Client: How does a nanobody grip a site of small alanines, a phenylalanine and a proline, mixed with acidic side chains that prefer water? The target is the bacterial phosphocarrier protein HPr.

Target sequence: MKEFKYTIKDPVGIHARPAGLLVKELTAFSSNVSIHRGEDSCDGKKLLAMMKLRVKQGEEIILRVEGPDEDAATAAAKAFIESTL

Starting nanobody: AVQLQASGGGFVQPGGSLRLSCAASGFTDSTYLMGWFRQAPGKEREFVSYIRWSDGRTYYEDSVKGRFTISRDNSKNTVYLQMNSLRAEDTATYYCAAVEINLRRGSATKYWGQGTQVTVSS

The predicted pose of the binder on its target:
């Protein structure tokens, strides 16, 4: 399992456009992906679930990835998130 | 079954360069990631880089970004790892790895090659 912690910098938080692009990025991998905001979590491959998490600027998320391709999936997600959110 | 043969390890001074090669056989119609892991003595095996066979997209561990470059030769089913600006902490056994991904089944299988030693020392 791989874990990636990130504090959101985008002034709108995780909103529809970057959320949709992140979901598209993650669905290329077979690994299970979850995104955690405190006690709340969602499937990182489900756009509406990610939107309902309502992550705002300045909040920390934890991305957890588990599967045979977890390293590539985490690297892809990290690169996208750091450059976009 | 996928078979992987790695080569190109050696001894190099800090700041030097090496190029690793990994030839693959046994690929099917599936999607593949090919790449490299490394393991220093007494440490866990760690991810270095992958390349996705279908489109050439690359993935790197942060500690090697900007210094290592993964590439492929589709005609030879071979991936390369160009390692520049080598440091003592890059000393490890480097393992070629492939992941066969079947998104229709929701499954993936990882394959390992034999290790090749990279030693960076003054």
């Amino acid at each position: 399992m791989k874990e990636f912690k990130y504090t959101i910098k985008d002034p709108v938080g995780i909103h529809a456009r970057p959320a949709g692009l992140l979901v598209k990025e993650l669905t290329a991998f077979s690994s299970n992906v979850s995104i955690h905001r405190g006690e709340d979590s969602c499937d990182g491959k489900k756009l509406l679930a990610m939107m309902k998490l309502r992550v705002k600027q300045g909040e920390e998320i934890i991305l957890r990835v588990e599967g045979p391709d977890e390293d590539a999936a985490t690297a892809a997600a990290k690169a996208f998130i750091e450059s976009t959110l | 079954a996928v078979q992987l043969q790695a080569s190109g390890g050696g001894f190099v001074q800090p700041g030097g360069s090496l190029r690793l090669s990994c030839a693959a056989s046994g690929f099917t119609d599936s999607t593949y990631l090919m790449g490299w892991f490394r393991q220093a003595p007494g440490k866990e095996r760690e991810f270095v880089s992958y390349i996705r066979w279908s489109d050439g997209r690359t993935y790197y561990e942060d500690s090697v970004k900007g210094r290592f470059t993964i590439s492929r030769d589709n005609s030879k089913n071979t991936v390369y790892l160009q390692m520049n600006s080598l440091r003592a902490e890059d000393t490890a056994t480097y393992y070629c790895a492939a992941v066969e991904i079947n998104l229709r089944r929701g499954s993936a299988t990882k394959y390992w090659g034999q290790g090749t030693q990279v030693t960076v020392s003054s």

Consultant: In principle, it covers the nonpolar surface while leaving charges paired or solvated. Every structure and outcome here is predicted, and none is measured. Numbering is sequential along each chain, and each candidate is compared with the template, the best design so far.

Client: The binder's Ser30, in CDR1, has no steady target contact. How is binding affected by S30D?

Consultant: It isn't, really, in the prediction. The aspartate also finds no partner, and the template stays.

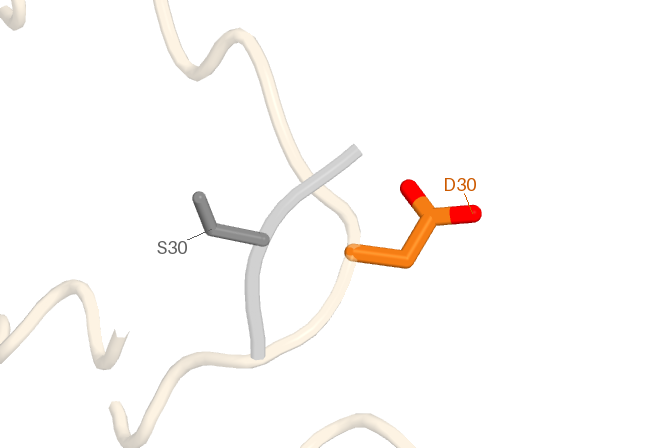
S30D, with the old binder overlaid on the new pose: old side chain gray, new orange, and target residues blue, though none is near enough here. These views use one predicted model apiece and draw its polar contacts as dashes; the discussion ignores those that don't recur across predictions.

Client: Leu33 in CDR1 rests on the target's Ala72. Up, down or flat for L33T?

Consultant: Predicted binding goes far down. No reliable pose emerges; threonine may be too short and polar to cover that alanine.

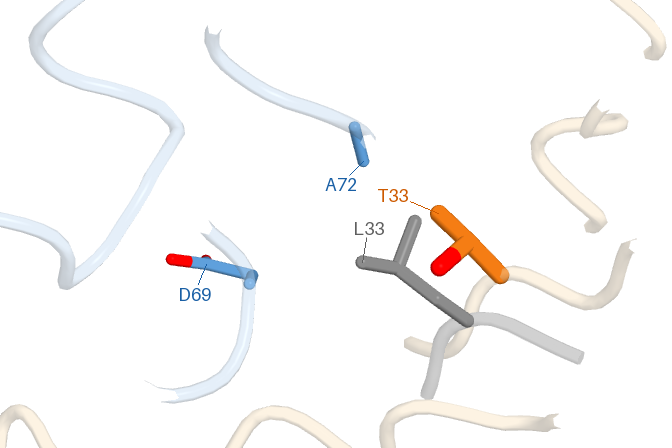
L33T with target Asp69 and Ala72.

Client: Neither the binder's Ser30 nor its Gly106, in CDR3, steadily touches HPr. How would you classify S30D+G106N?

Consultant: Affinity-enhancing, as modelled, and both edits enter the template. Asp30 remains free, while Asn106 grazes the target's Ser30 and Lys45. Since S30D alone is neutral, the gain probably comes from Asn106 or the combination.

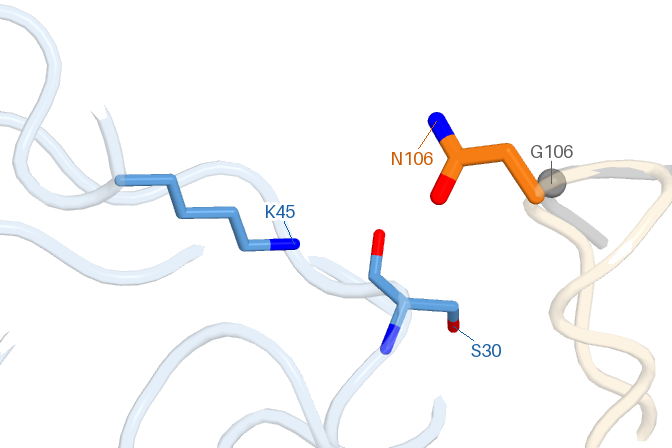
G106N with target Ser30 and Lys45.

Client: Thr31 in CDR1 also lacks a steady contact. Does T31D improve affinity?

Consultant: Yes, predicted affinity improves greatly, making this the template. Asp31 has no partner itself, but binder Leu33 now reaches target Asp69, and Arg52 in CDR2 hydrogen-bonds to the backbone of target Ala28. The effect may be indirect, through how the loops sit.

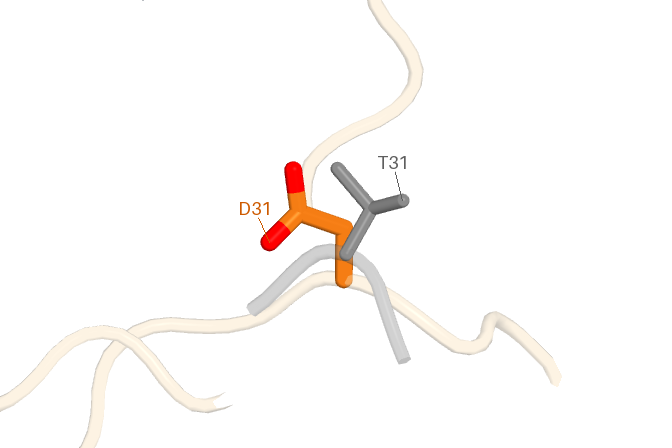
T31D, with no target residue close enough to draw.

Client: Tyr50 in CDR2 lies against target Ala72. Is Y50W neutral?

Consultant: No, it's predicted to be very detrimental. Tryptophan still meets Ala72, and framework Phe47 gains target Ala75, but the binder's Leu33 loses Asp69 and its Tyr59 loses Ala72. The larger ring probably crowds its neighbours.

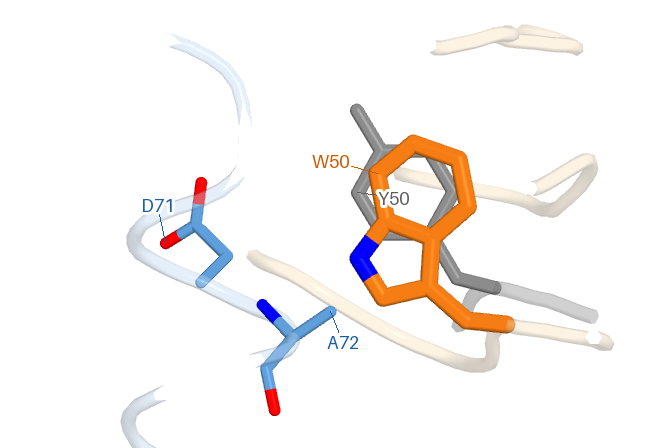
Y50W with target Asp71 and Ala72.

Client: Binder Leu33 now touches target Asp69 and Ala72. How does L33I affect binding?

Consultant: Negatively, by prediction. Isoleucine keeps Ala72 and trades Asp69 for target Phe29; binder Phe47 gains target Ala75, while binder Tyr59 loses Ala72. Branching next to the backbone, shared with threonine, may fit poorly here.

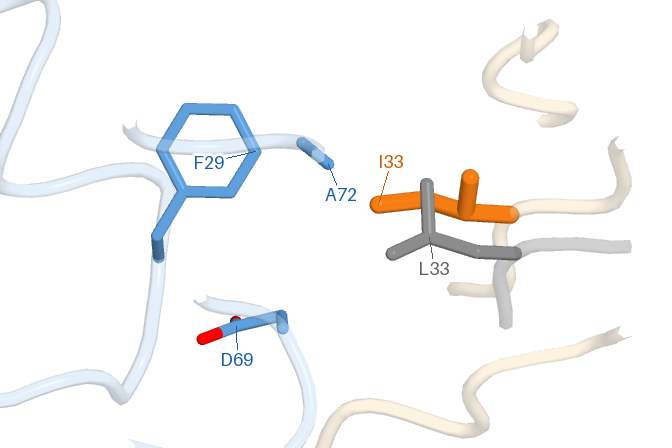
L33I with target Phe29, Asp69 and Ala72.

Client: Leu103 in CDR3 covers target Ala28, Phe29 and Ser30. Up, down or flat for L103F?

Consultant: Down, in the model. Phenylalanine retains only Ala28, and binder Tyr59 loses target Ala75. A flat ring apparently follows this surface less well than leucine.

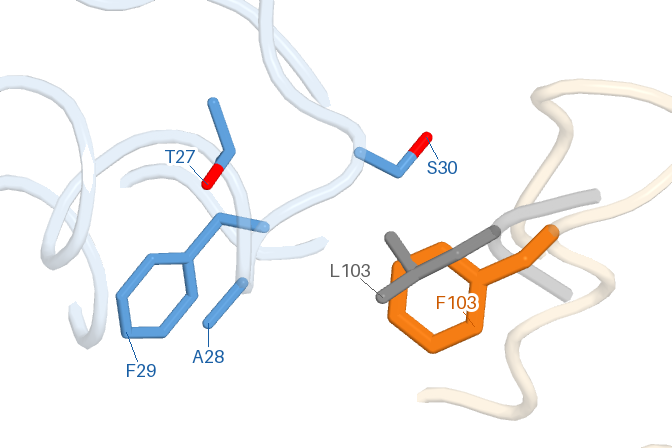
L103F with target Thr27, Ala28, Phe29 and Ser30.

Client: Binder Asn106 just brushes target Ser30. How does N106E classify?

Consultant: As affinity-reducing, the prediction says. Glutamate holds no steady contact, and the binder's Tyr59 and Leu103 lose target Ala75 and Phe29 respectively. A negative charge here may be unwelcome near an acidic site.

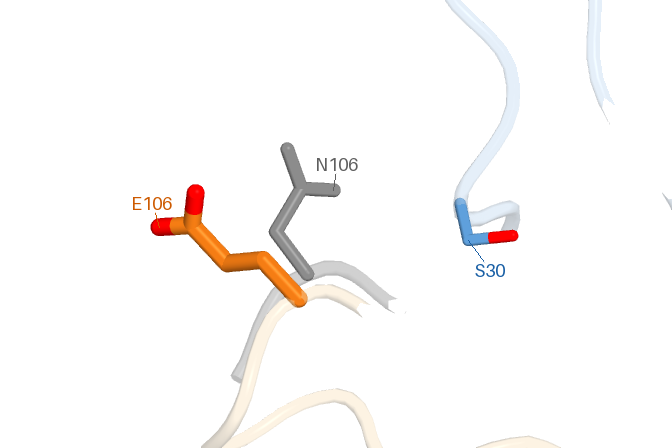
N106E with target Ser30.

Client: Back to binder Tyr50, on target Ala72. Does Y50K improve affinity?

Consultant: No, expected affinity drops sharply. There is no dependable pose to inspect, but burying a charge against alanine would plausibly be costly, even with aspartates nearby.

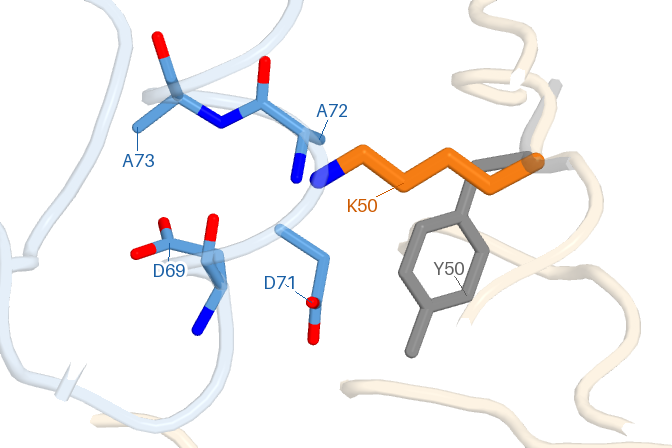
Y50K overlaid on the earlier pose, with target Asp69, Asp71, Ala72 and Ala73.

Client: Ala108 in CDR3 sits on target Pro68. Is A108Y neutral?

Consultant: No, it's strongly detrimental as modelled. Tyrosine keeps Pro68 and adds target Ser30, and framework Asp62 settles against target Lys78. However, binder Val99 loses target Asp69, and binder Leu103 loses target Ala28 and Phe29. The bulk seems to displace CDR3.

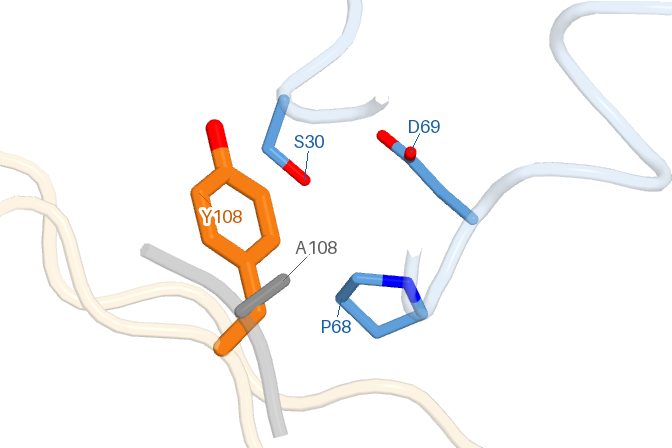
A108Y with target Ser30, Pro68 and Asp69.

Client: Arg57 in CDR2 forms a salt bridge with target Glu25. How is binding affected by R57H?

Consultant: Negatively, as computed. Histidine makes no lasting contact, and the binder's Leu33 and Tyr59 lose target Asp69 and Ala75 respectively. Shorter and mostly uncharged, histidine probably cannot replace the ion pair.

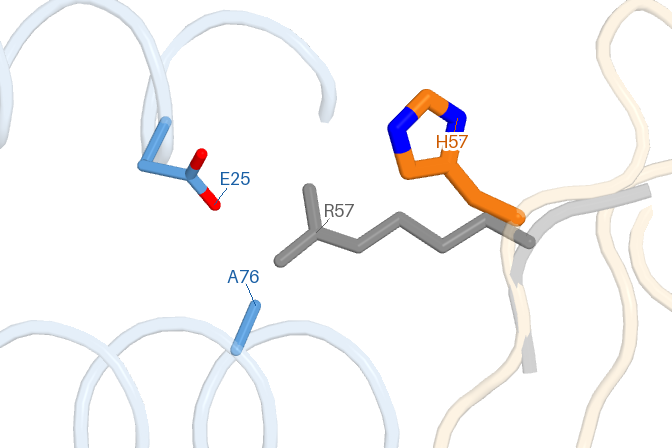
R57H with target Glu25 and Ala76.

Client: Binder Arg52 hydrogen-bonds to the backbone of target Ala28, and Ser107 in CDR3 skims target Ser30. Up, down or flat for R52F+S107Q?

Consultant: Far down in the prediction, with no trustworthy pose. Phenylalanine's side chain cannot donate that hydrogen bond, but either edit could be responsible.

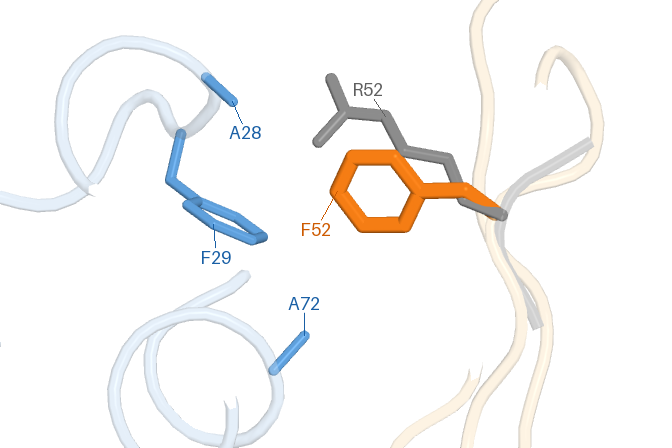
R52F overlaid on the earlier pose, with target Ala28, Phe29 and Ala72.

Client: Binder Asn106 grazes target Ser30, and Lys110 in CDR3 has a salt bridge to target Asp71. Classify N106F+K110Q.

Consultant: Strongly affinity-reducing, by prediction, and the pose is uncertain. Glutamine lacks the charge for that bridge, though its effect cannot be separated from the new ring's.

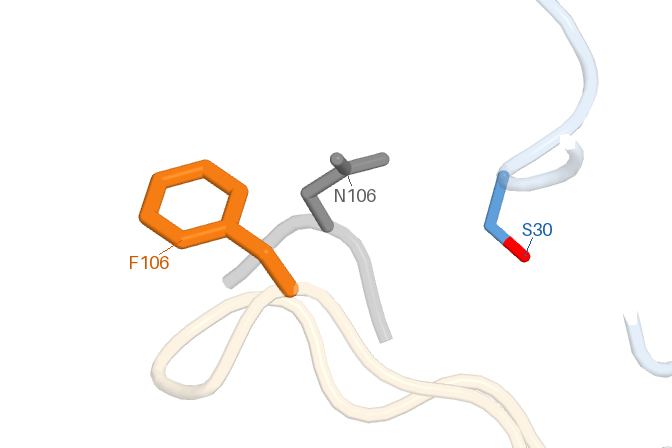
N106F overlaid on the earlier pose, with target Ser30.

Client: Tyr59 in CDR2 spans target Phe29, Ala72, Ala75 and Ala76. Does Y59L improve affinity?

Consultant: No, computed affinity drops. Leucine keeps the alanines but misses Phe29; binder Phe47 gains Ala75, and binder Leu33 loses target Asp69. Tyrosine's shape may be what bridges the helix and Phe29 comfortably.

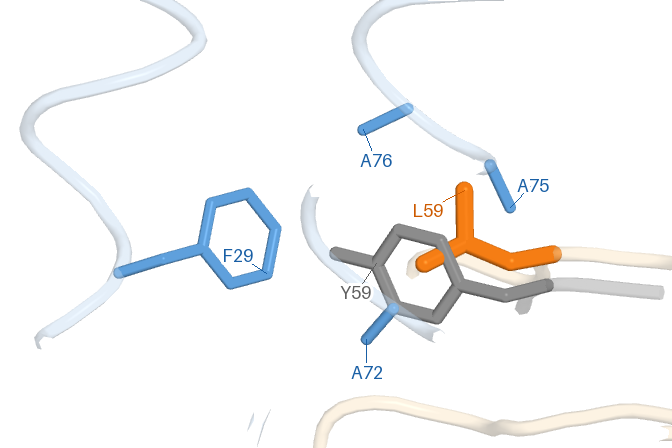
Y59L with target Phe29, Ala72, Ala75 and Ala76.

Client: Binder Tyr50 still leans on target Ala72. Is Y50M neutral?

Consultant: No, it's predicted to be beneficial, and it joins the template. Methionine only brushes Ala72, while the binder's Leu33 and Tyr59 lose target Asp69 and Ala75 respectively. These contacts don't explain the gain; perhaps a flexible, uncharged chain fits more easily.

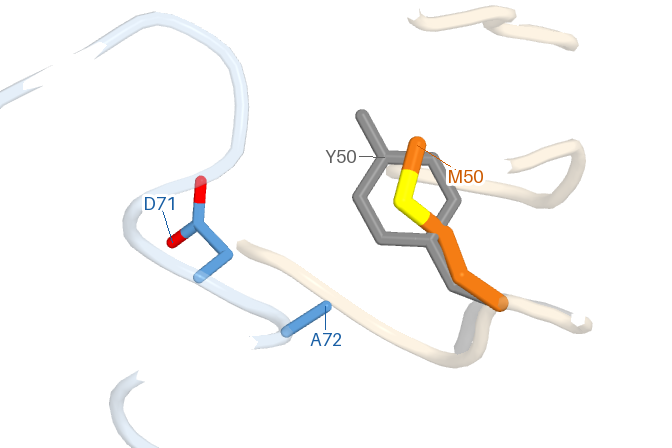
Y50M with target Asp71 and Ala72.

Client: Binder Tyr59 now touches target Phe29, Ala72 and Ala76. How does Y59W affect binding?

Consultant: Very negatively, in the model. Tryptophan keeps those partners and adds target Ala75, but binder Leu33 loses Ala72, and binder Arg52 loses both its hydrogen bond and its packing with target Ala28. The bigger ring likely gains surface at its neighbours' expense.

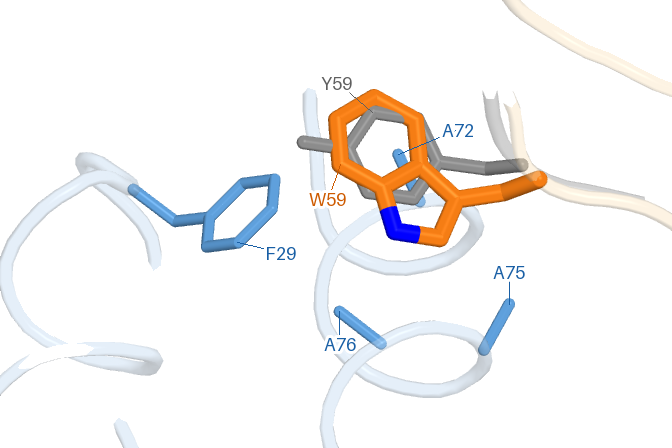
Y59W with target Phe29, Ala72, Ala75 and Ala76.

Client: Which design comes out best?

Consultant: S30D+T31D+Y50M+G106N, which is predicted to bind far better than the start and has a confidently modelled interface.

Its sequence: AVQLQASGGGFVQPGGSLRLSCAASGFTDDDYLMGWFRQAPGKEREFVSMIRWSDGRTYYEDSVKGRFTISRDNSKNTVYLQMNSLRAEDTATYYCAAVEINLRRNSATKYWGQGTQVTVSS

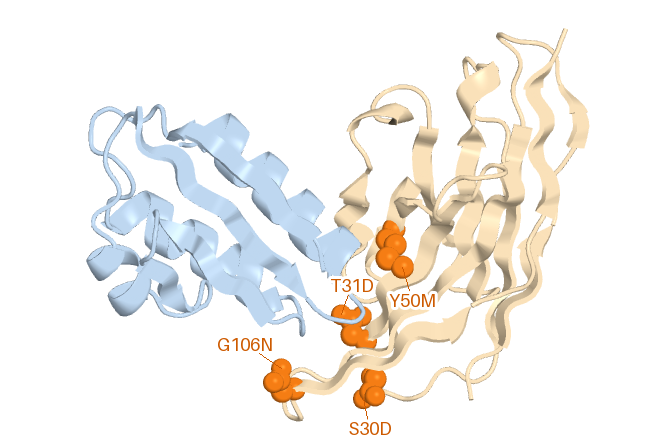
The final complex, with HPr pale blue, the nanobody pale orange and the changed side chains as orange spheres.

Client: What does this target want from a binder?

Consultant: The predictions favor a closely fitted nonpolar centre: binder Leu33 and Tyr59 over target Phe29 and Ala72, Leu103 along target Ala28 to Ser30, and a small Ala108 on target Pro68. Around it they favor long, positive binder side chains: Arg57 for target Glu25 and, less certainly because they change only in paired edits, Lys110 for target Asp71 and Arg52 for the target's Ala28 backbone.

They also favor the binder's Met50, Asp31 and probably Asn106, despite little or no direct contact. They disfavor larger rings at binder positions 50 and 59, aromatics at 103 and 108, branching near the backbone at 33, leucine at 59, lysine at 50 and glutamate at 106.